# A nanobody interface with a Bacillota adhesin

The target was an adhesin from Bacillota. Its binding site consisted mainly of β-strands bearing hydrophobic side chains, bordered by a helix and by loops with polar and acidic residues.

Target sequence: MKITNEAKPQIEQVLNDKNAQGLMMEVHESCCGKSPVFALVVFDENDNPELVNGIKVLIPEQYRDLAEKITIDLIDGELFVTGVEEHECCGHHDHDEGHCCHHNE

The binder was a nanobody of 123 residues, numbered sequentially along its chain, with binding loops CDR1, CDR2 and CDR3.

Starting sequence: EVQLVESGGGLVQAGGSLRLSCAASRFTVRYFEMGWYRQAPGKQRVVVASIDINGNIDYSNSVKGRFTISRDNAKNTVYLQMNSLKPEDTAVYYCAKVVVFSPDSLFGPHYYWGQGTQVTVSS

All structures and binding effects were computed rather than measured, and may be mistaken. Each trial was compared with the reference, the best design up to that point.

## The binding loops across the target's strands

The first trial, V100Q in CDR3, was predicted to be a neutral change. Both valine and glutamine rested against target Leu40, suggesting that this contact did not require a wholly nonpolar side chain. The starting design remained the reference.

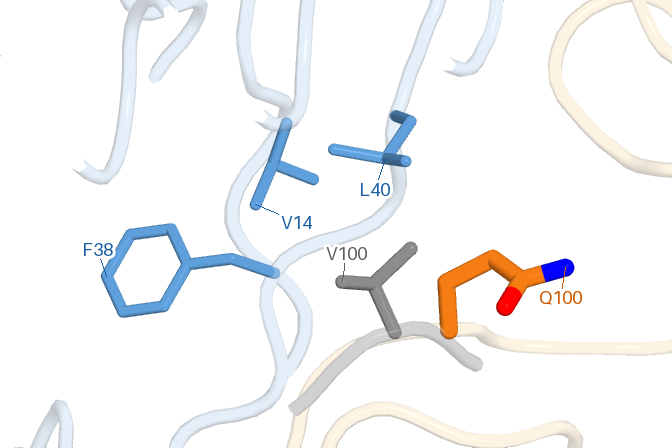
V100Q beside target Val14, Phe38 and Leu40, with the old side chain in gray, the new one in orange and target residues in blue. In every panel, a dashed line is a polar contact in that particular model; some don't hold up in repeat predictions, and the text doesn't count them.

With R30L in CDR1, predicted affinity diminished relative to the reference. The arginine had donated a hydrogen bond to the backbone of target Val42, which a leucine side chain cannot do. The leucine could not be placed reliably, so this explanation was tentative. Arginine was kept.

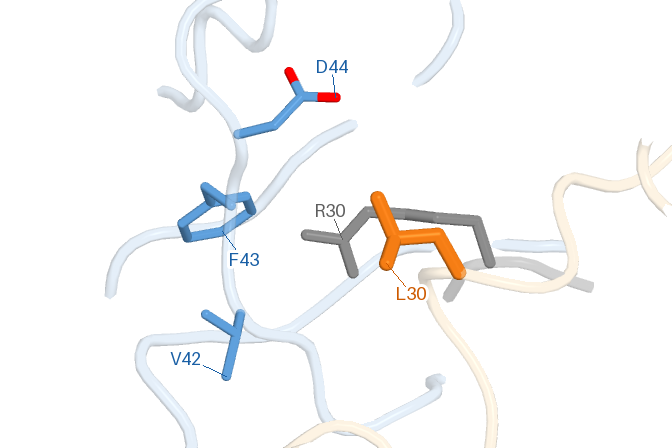
R30L near target Val42, Phe43 and Asp44.

The form carrying V100P and F101W in CDR3 was predicted to grip the target less tightly. The valine had touched target Leu40, and the phenylalanine target Leu23 and Phe38, but neither replacement had a well-defined position. Proline removes a backbone hydrogen-bond donor and tryptophan adds bulk, so either could have been responsible. Neither was adopted.

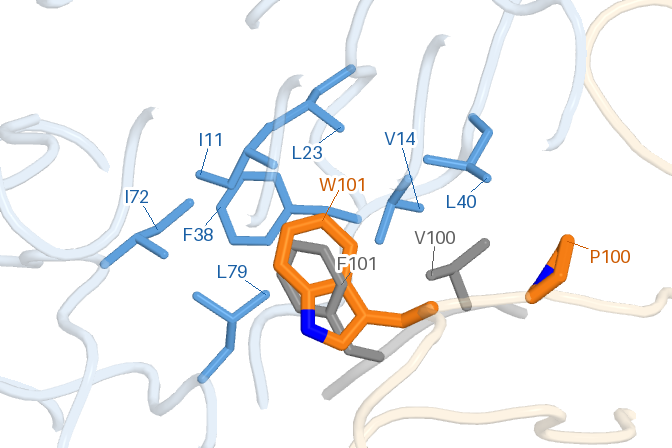
V100P and F101W among target Leu23, Phe38, Leu40, Ile72 and Leu79.

Together, I53V in CDR2 and V100Y amounted to a neutral change in predicted binding. The isoleucine had contacted target Ala20, Leu40, Val41 and Val42, whereas the shorter valine reached only Val42. The tyrosine preserved contact with target Leu40 and added packing and a hydrogen bond with target Lys18. A loss may have offset a gain, and the reference stood.

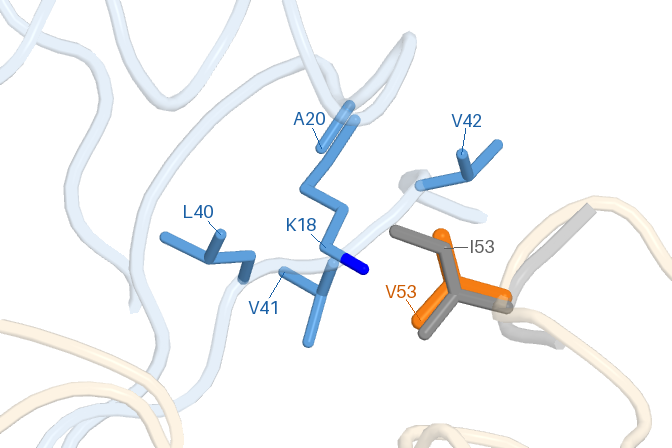
I53V beside target Ala20, Leu40, Val41 and Val42.

With P103S in CDR3, predicted affinity was retained. The proline had lain against target Pro36, while the serine's placement was uncertain, so the contacts did not explain this tolerance. Proline stayed.

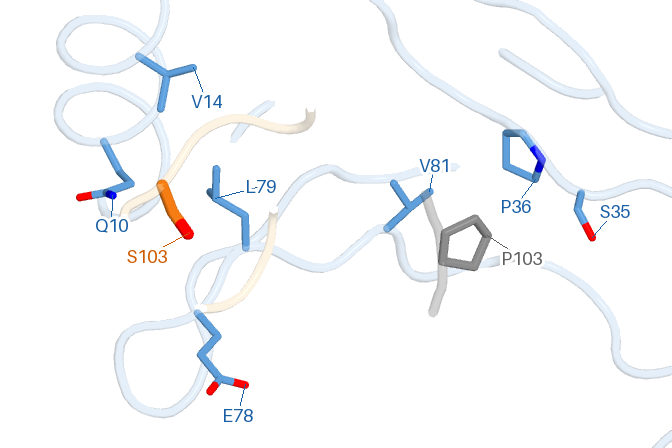
P103S near target Ser35, Pro36 and Val81, with the variant superimposed on the earlier design's pose.

## The CDR1 aromatic ring and the CDR3 backbone

The form combining F32Y in CDR1 with L106R in CDR3 was predicted to hold the target more tightly, and became the reference. The tyrosine kept the ring's contacts with target Met24 and Ala39 and formed a hydrogen bond to target Glu26, whose carboxylate suits a hydroxyl partner. At binder position 106, both residues only grazed target Leu79 and Phe80. The hydrogen bond was a plausible contributor, but neither edit was tested alone.

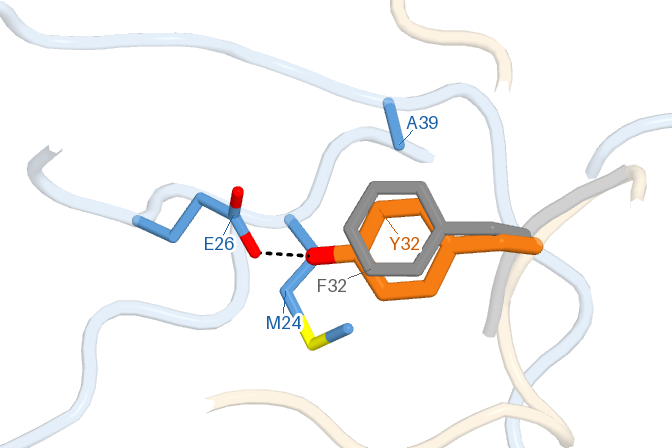
F32Y with target Met24, Glu26 and Ala39.

S105G in CDR3 was a large predicted improvement and was carried forward. The serine had merely brushed target Leu79 and Phe80, whereas the glycine made a main-chain hydrogen bond with target Val81. Binder Pro103 also gained contact with target His28. Glycine can adopt backbone angles unfavorable to other residues, which probably let the loop settle against the target strand.

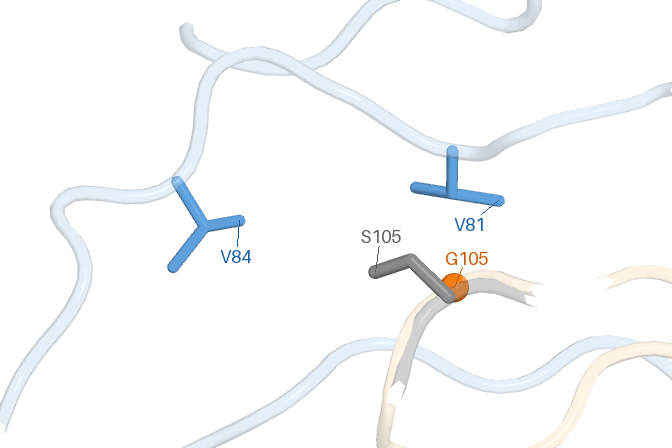
S105G near target Val81 and Val84.

## Side-chain contacts of CDR2 and CDR3

With N54L in CDR2, computed affinity fell below that of the reference. The asparagine had hydrogen-bonded to the backbone of target Lys18 and Asn19, while leucine simply leaned on Asn19. The main-chain bond between binder Phe101 and target Phe38 also disappeared. The exposed target backbone appeared to favor a polar partner, and asparagine was kept.

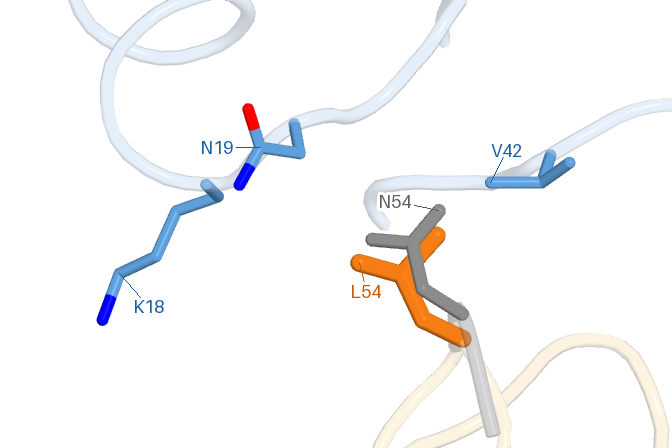
N54L beside target Lys18, Asn19 and Val42.

The F101W form was expected to grip less tightly and was set aside. The phenylalanine had occupied a hydrophobic pocket formed by target Phe38, Ile72, Leu79, Phe80 and Val81. Tryptophan reached target Leu23 but lost the Phe80 contact and the main-chain bond to Phe38. Elsewhere, CDR1 gained contacts while binder Tyr112 lost its hydrogen bond to target His28, suggesting that the larger ring had shifted the binder.

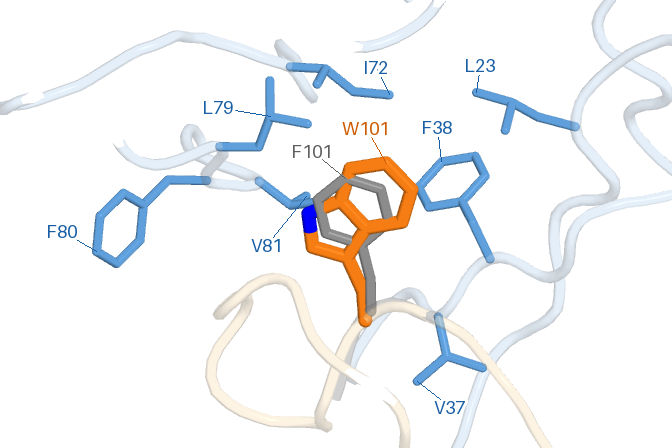
F101W among target Leu23, Phe38, Ile72, Leu79, Phe80 and Val81.

Y112R, late in CDR3, was a predicted setback. Arginine preserved the tyrosine's hydrogen bond to target His28 and also packed against it, so the local contacts did not explain the result. The cost may have been indirect, since binder Phe101 lost its main-chain bond to target Phe38. Tyrosine remained.

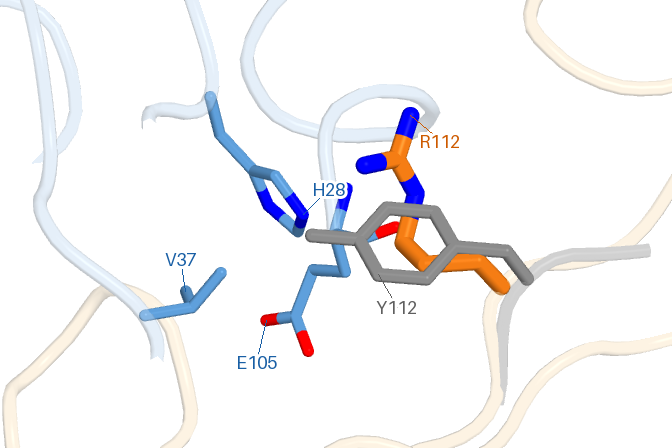
Y112R near target His28, Val37 and Glu105.

With P103T, predicted affinity diminished sharply, and proline was kept. It had rested on target His28 and Val37, whereas threonine contacted target Pro36 and Val84 and bonded to the Pro36 backbone. Binder Gly105 lost its bond to target Val81, and binder Phe101 and Arg106 both lost contact with target Phe80. Because serine had been tolerated here in the starting design, proline may have mattered chiefly once the loop lay against target Val81, or threonine's branching may have been the difficulty.

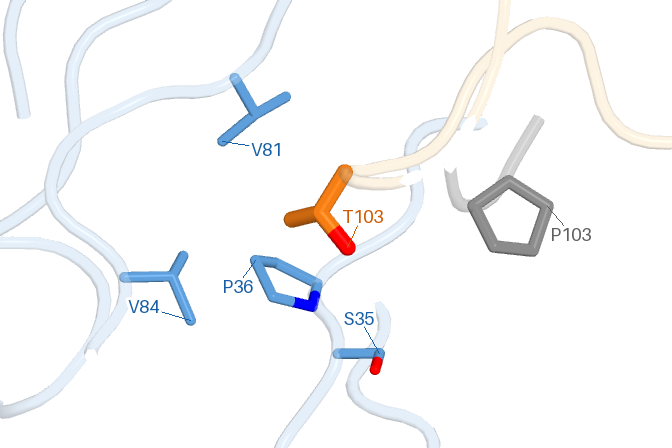
P103T near target Ser35, Pro36, Val81 and Val84, with the old binder superimposed on the new pose.

The form carrying I53Y and R106G was modelled as gripping far less tightly, and neither edit was adopted. Tyrosine lost the isoleucine's contact with target Val41 and bonded to the backbone of target Lys18, which binder Asn54 ceased to do. Glycine gave up the arginine's packing against target Phe80. Binder Tyr32 also left target Met24, and binder Pro103 moved from target His28 to Pro36. Crowding in CDR2 and lost support in CDR3 were both possible causes.

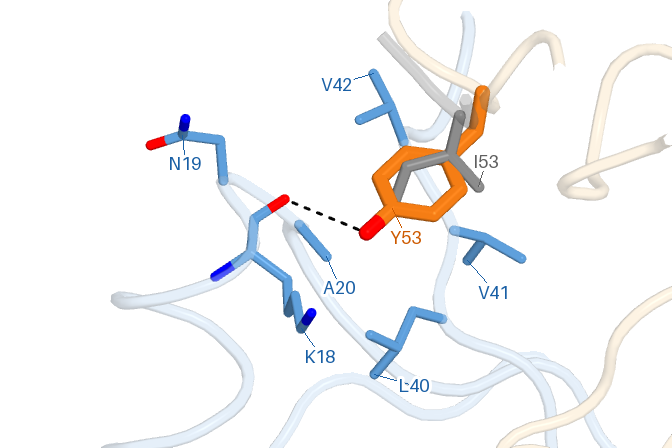
I53Y among target Lys18, Ala20, Leu40, Val41 and Val42.

## The middle of CDR3

S102G was a large improvement in predicted binding and gave the new reference. Serine and glycine alike made only glancing contact with target Pro36 and Val37, but binder Val99 now packed against target Val37 and Ala39. The benefit was probably conformational, with a more permissive backbone allowing nearby residues to fit closely.

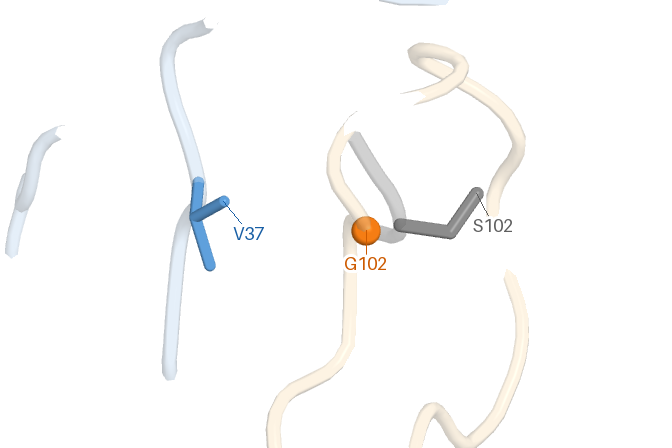
S102G beside target Val37.

With F101R, computed affinity dropped far below that of the reference, which was unchanged. Arginine kept the main-chain bond to target Phe38 and bonded to the backbone of target Pro36, but abandoned the ring's contacts with target Ile72, Leu79 and Phe80. The bond between binder Gly105 and target Val81 was also lost. The hydrophobic pocket was presumably a poor environment for a charged group.

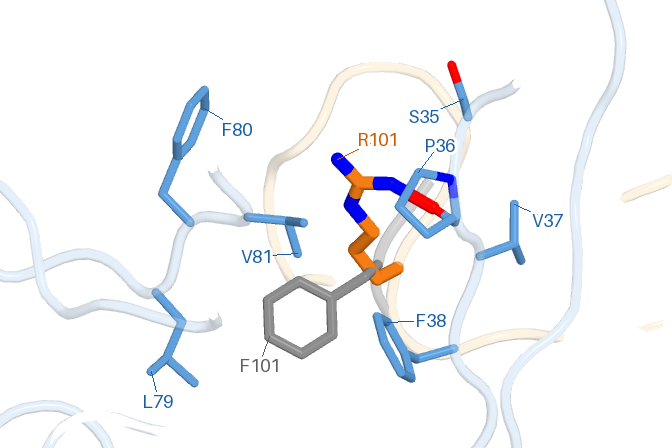
F101R among target Pro36, Phe38, Leu79, Phe80 and Val81.

The F101W form, now built on the reference containing Gly102, was predicted to grip far less tightly. This time the main-chain bond to target Phe38 survived, but the ring exchanged contacts with target Ile72 and Phe80 for Leu23. Loss of that bond therefore could not explain both results for this single edit, and a poorer fit of the larger ring was the likelier common cause. Phenylalanine stayed.

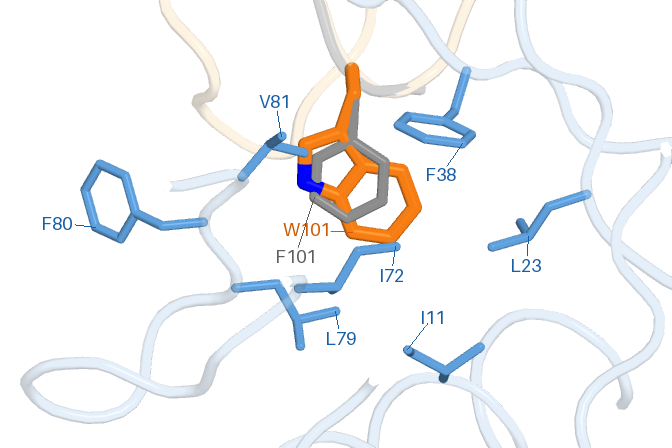
F101W with target Leu23, Phe38, Ile72, Leu79, Phe80 and Val81.

## Acidic target residues and the flanks of CDR3

K97A, at the base of CDR3, was a predicted setback. The lysine had formed a salt bridge with target Glu26, whereas the short, uncharged alanine made no lasting contact with the target. Loss of this charge pair probably accounted for the difference, and lysine was retained.

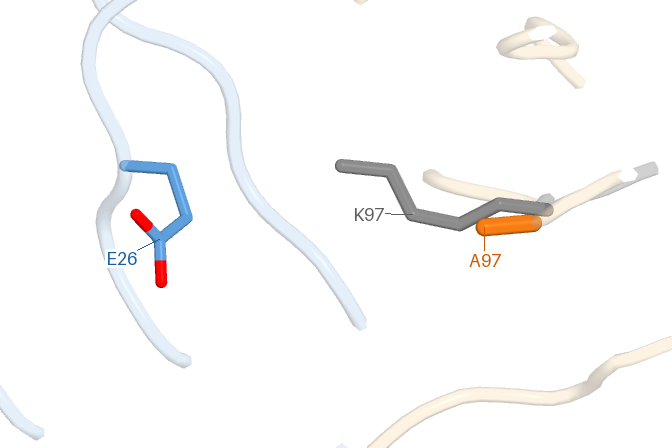
K97A opposite target Glu26.

With F107H in CDR3, predicted affinity was greatly diminished. The phenylalanine had packed against target Val14 in the helix and Leu79 in a strand, with a main-chain hydrogen bond to the latter. The smaller, more polar histidine may have suited this nonpolar patch poorly, although its position was too uncertain to confirm this. The edit was dropped.

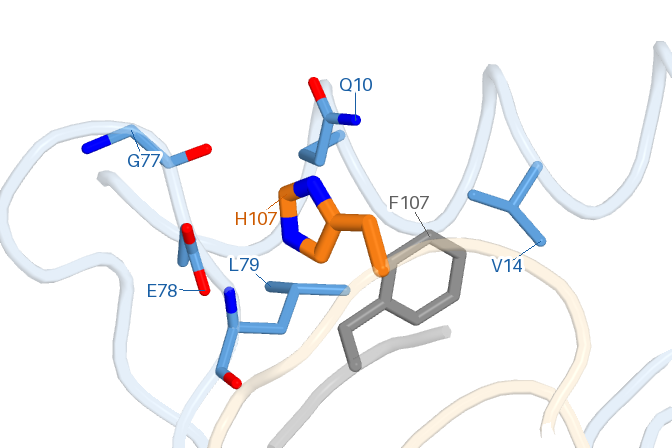
F107H near target Gln10, Val14, Glu78 and Leu79.

The R30K form was predicted to grip just as tightly as the reference, which kept its arginine. Both residues formed a salt bridge with target Asp44. Taken with the earlier leucine result, this suggested that a long, positively charged side chain mattered more than its exact identity.

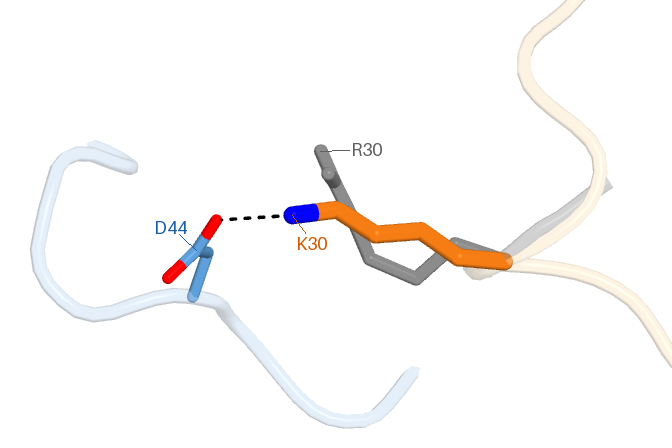
R30K opposite target Asp44.

G105Q combined with Y112E was a setback in predicted binding and was not carried forward. Glutamine preserved the main-chain bond to target Val81 and added packing against target Val81 and Val84. Glutamate maintained the tyrosine's contacts with target His28 but brought a negative charge close to target Glu26, while binder Pro103 lost contact with His28. Charge repulsion and reduced backbone freedom could each have contributed.

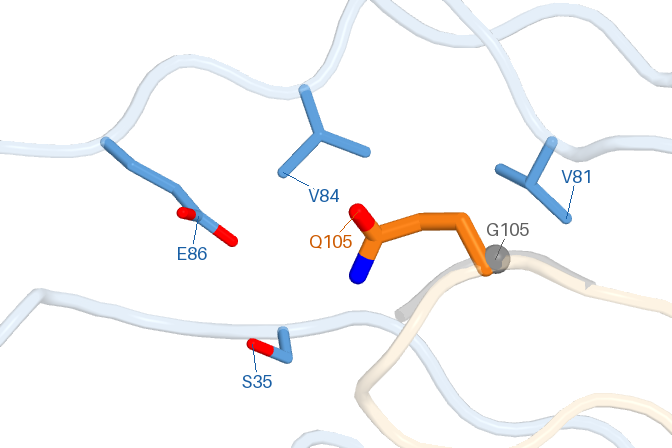
G105Q near target Ser35, Val81, Val84 and Glu86.

## The interface as a whole

The best design was the reference established by S102G, which also carried F32Y, S105G and L106R. Its predicted binding was far better than that of the starting design, and its interface was modelled with confidence.

Final sequence: EVQLVESGGGLVQAGGSLRLSCAASRFTVRYYEMGWYRQAPGKQRVVVASIDINGNIDYSNSVKGRFTISRDNAKNTVYLQMNSLKPEDTAVYYCAKVVVFGPDGRFGPHYYWGQGTQVTVSS

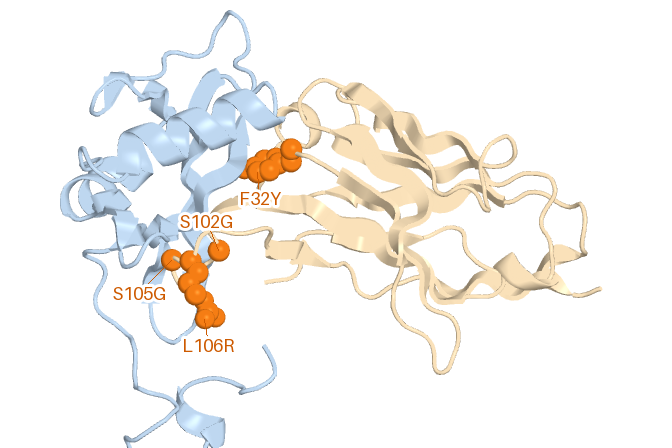
The whole final complex, with the target in pale blue, the binder in pale orange and the side chains that differ from the start as orange spheres.

The predictions favored a CDR3 whose backbone paired with the target's strands at Phe38, Leu79 and Val81. Within that loop, they favored phenylalanine at 101 for the hydrophobic pocket and at 107 for the patch formed by target Val14 and Leu79. Glycines at binder positions 102 and 105, with proline at 103, appeared to provide the necessary loop shape.

Around this core, the preferred binder had a positive charge at 30 for target Asp44, lysine at 97 for target Glu26, asparagine at 54 for the target backbone and tyrosine at 112 for target His28. Binder Tyr32, Arg106 and an aliphatic residue at 53 were supported only by paired edits, and position 100 tolerated glutamine in the starting design. The predictions disfavored tryptophan or arginine at 101, histidine at 107, threonine at 103 and nonpolar replacements at 30, 54 and 97. They also weighed against arginine at 112 and, less certainly, against a negative charge there, close to target Glu26.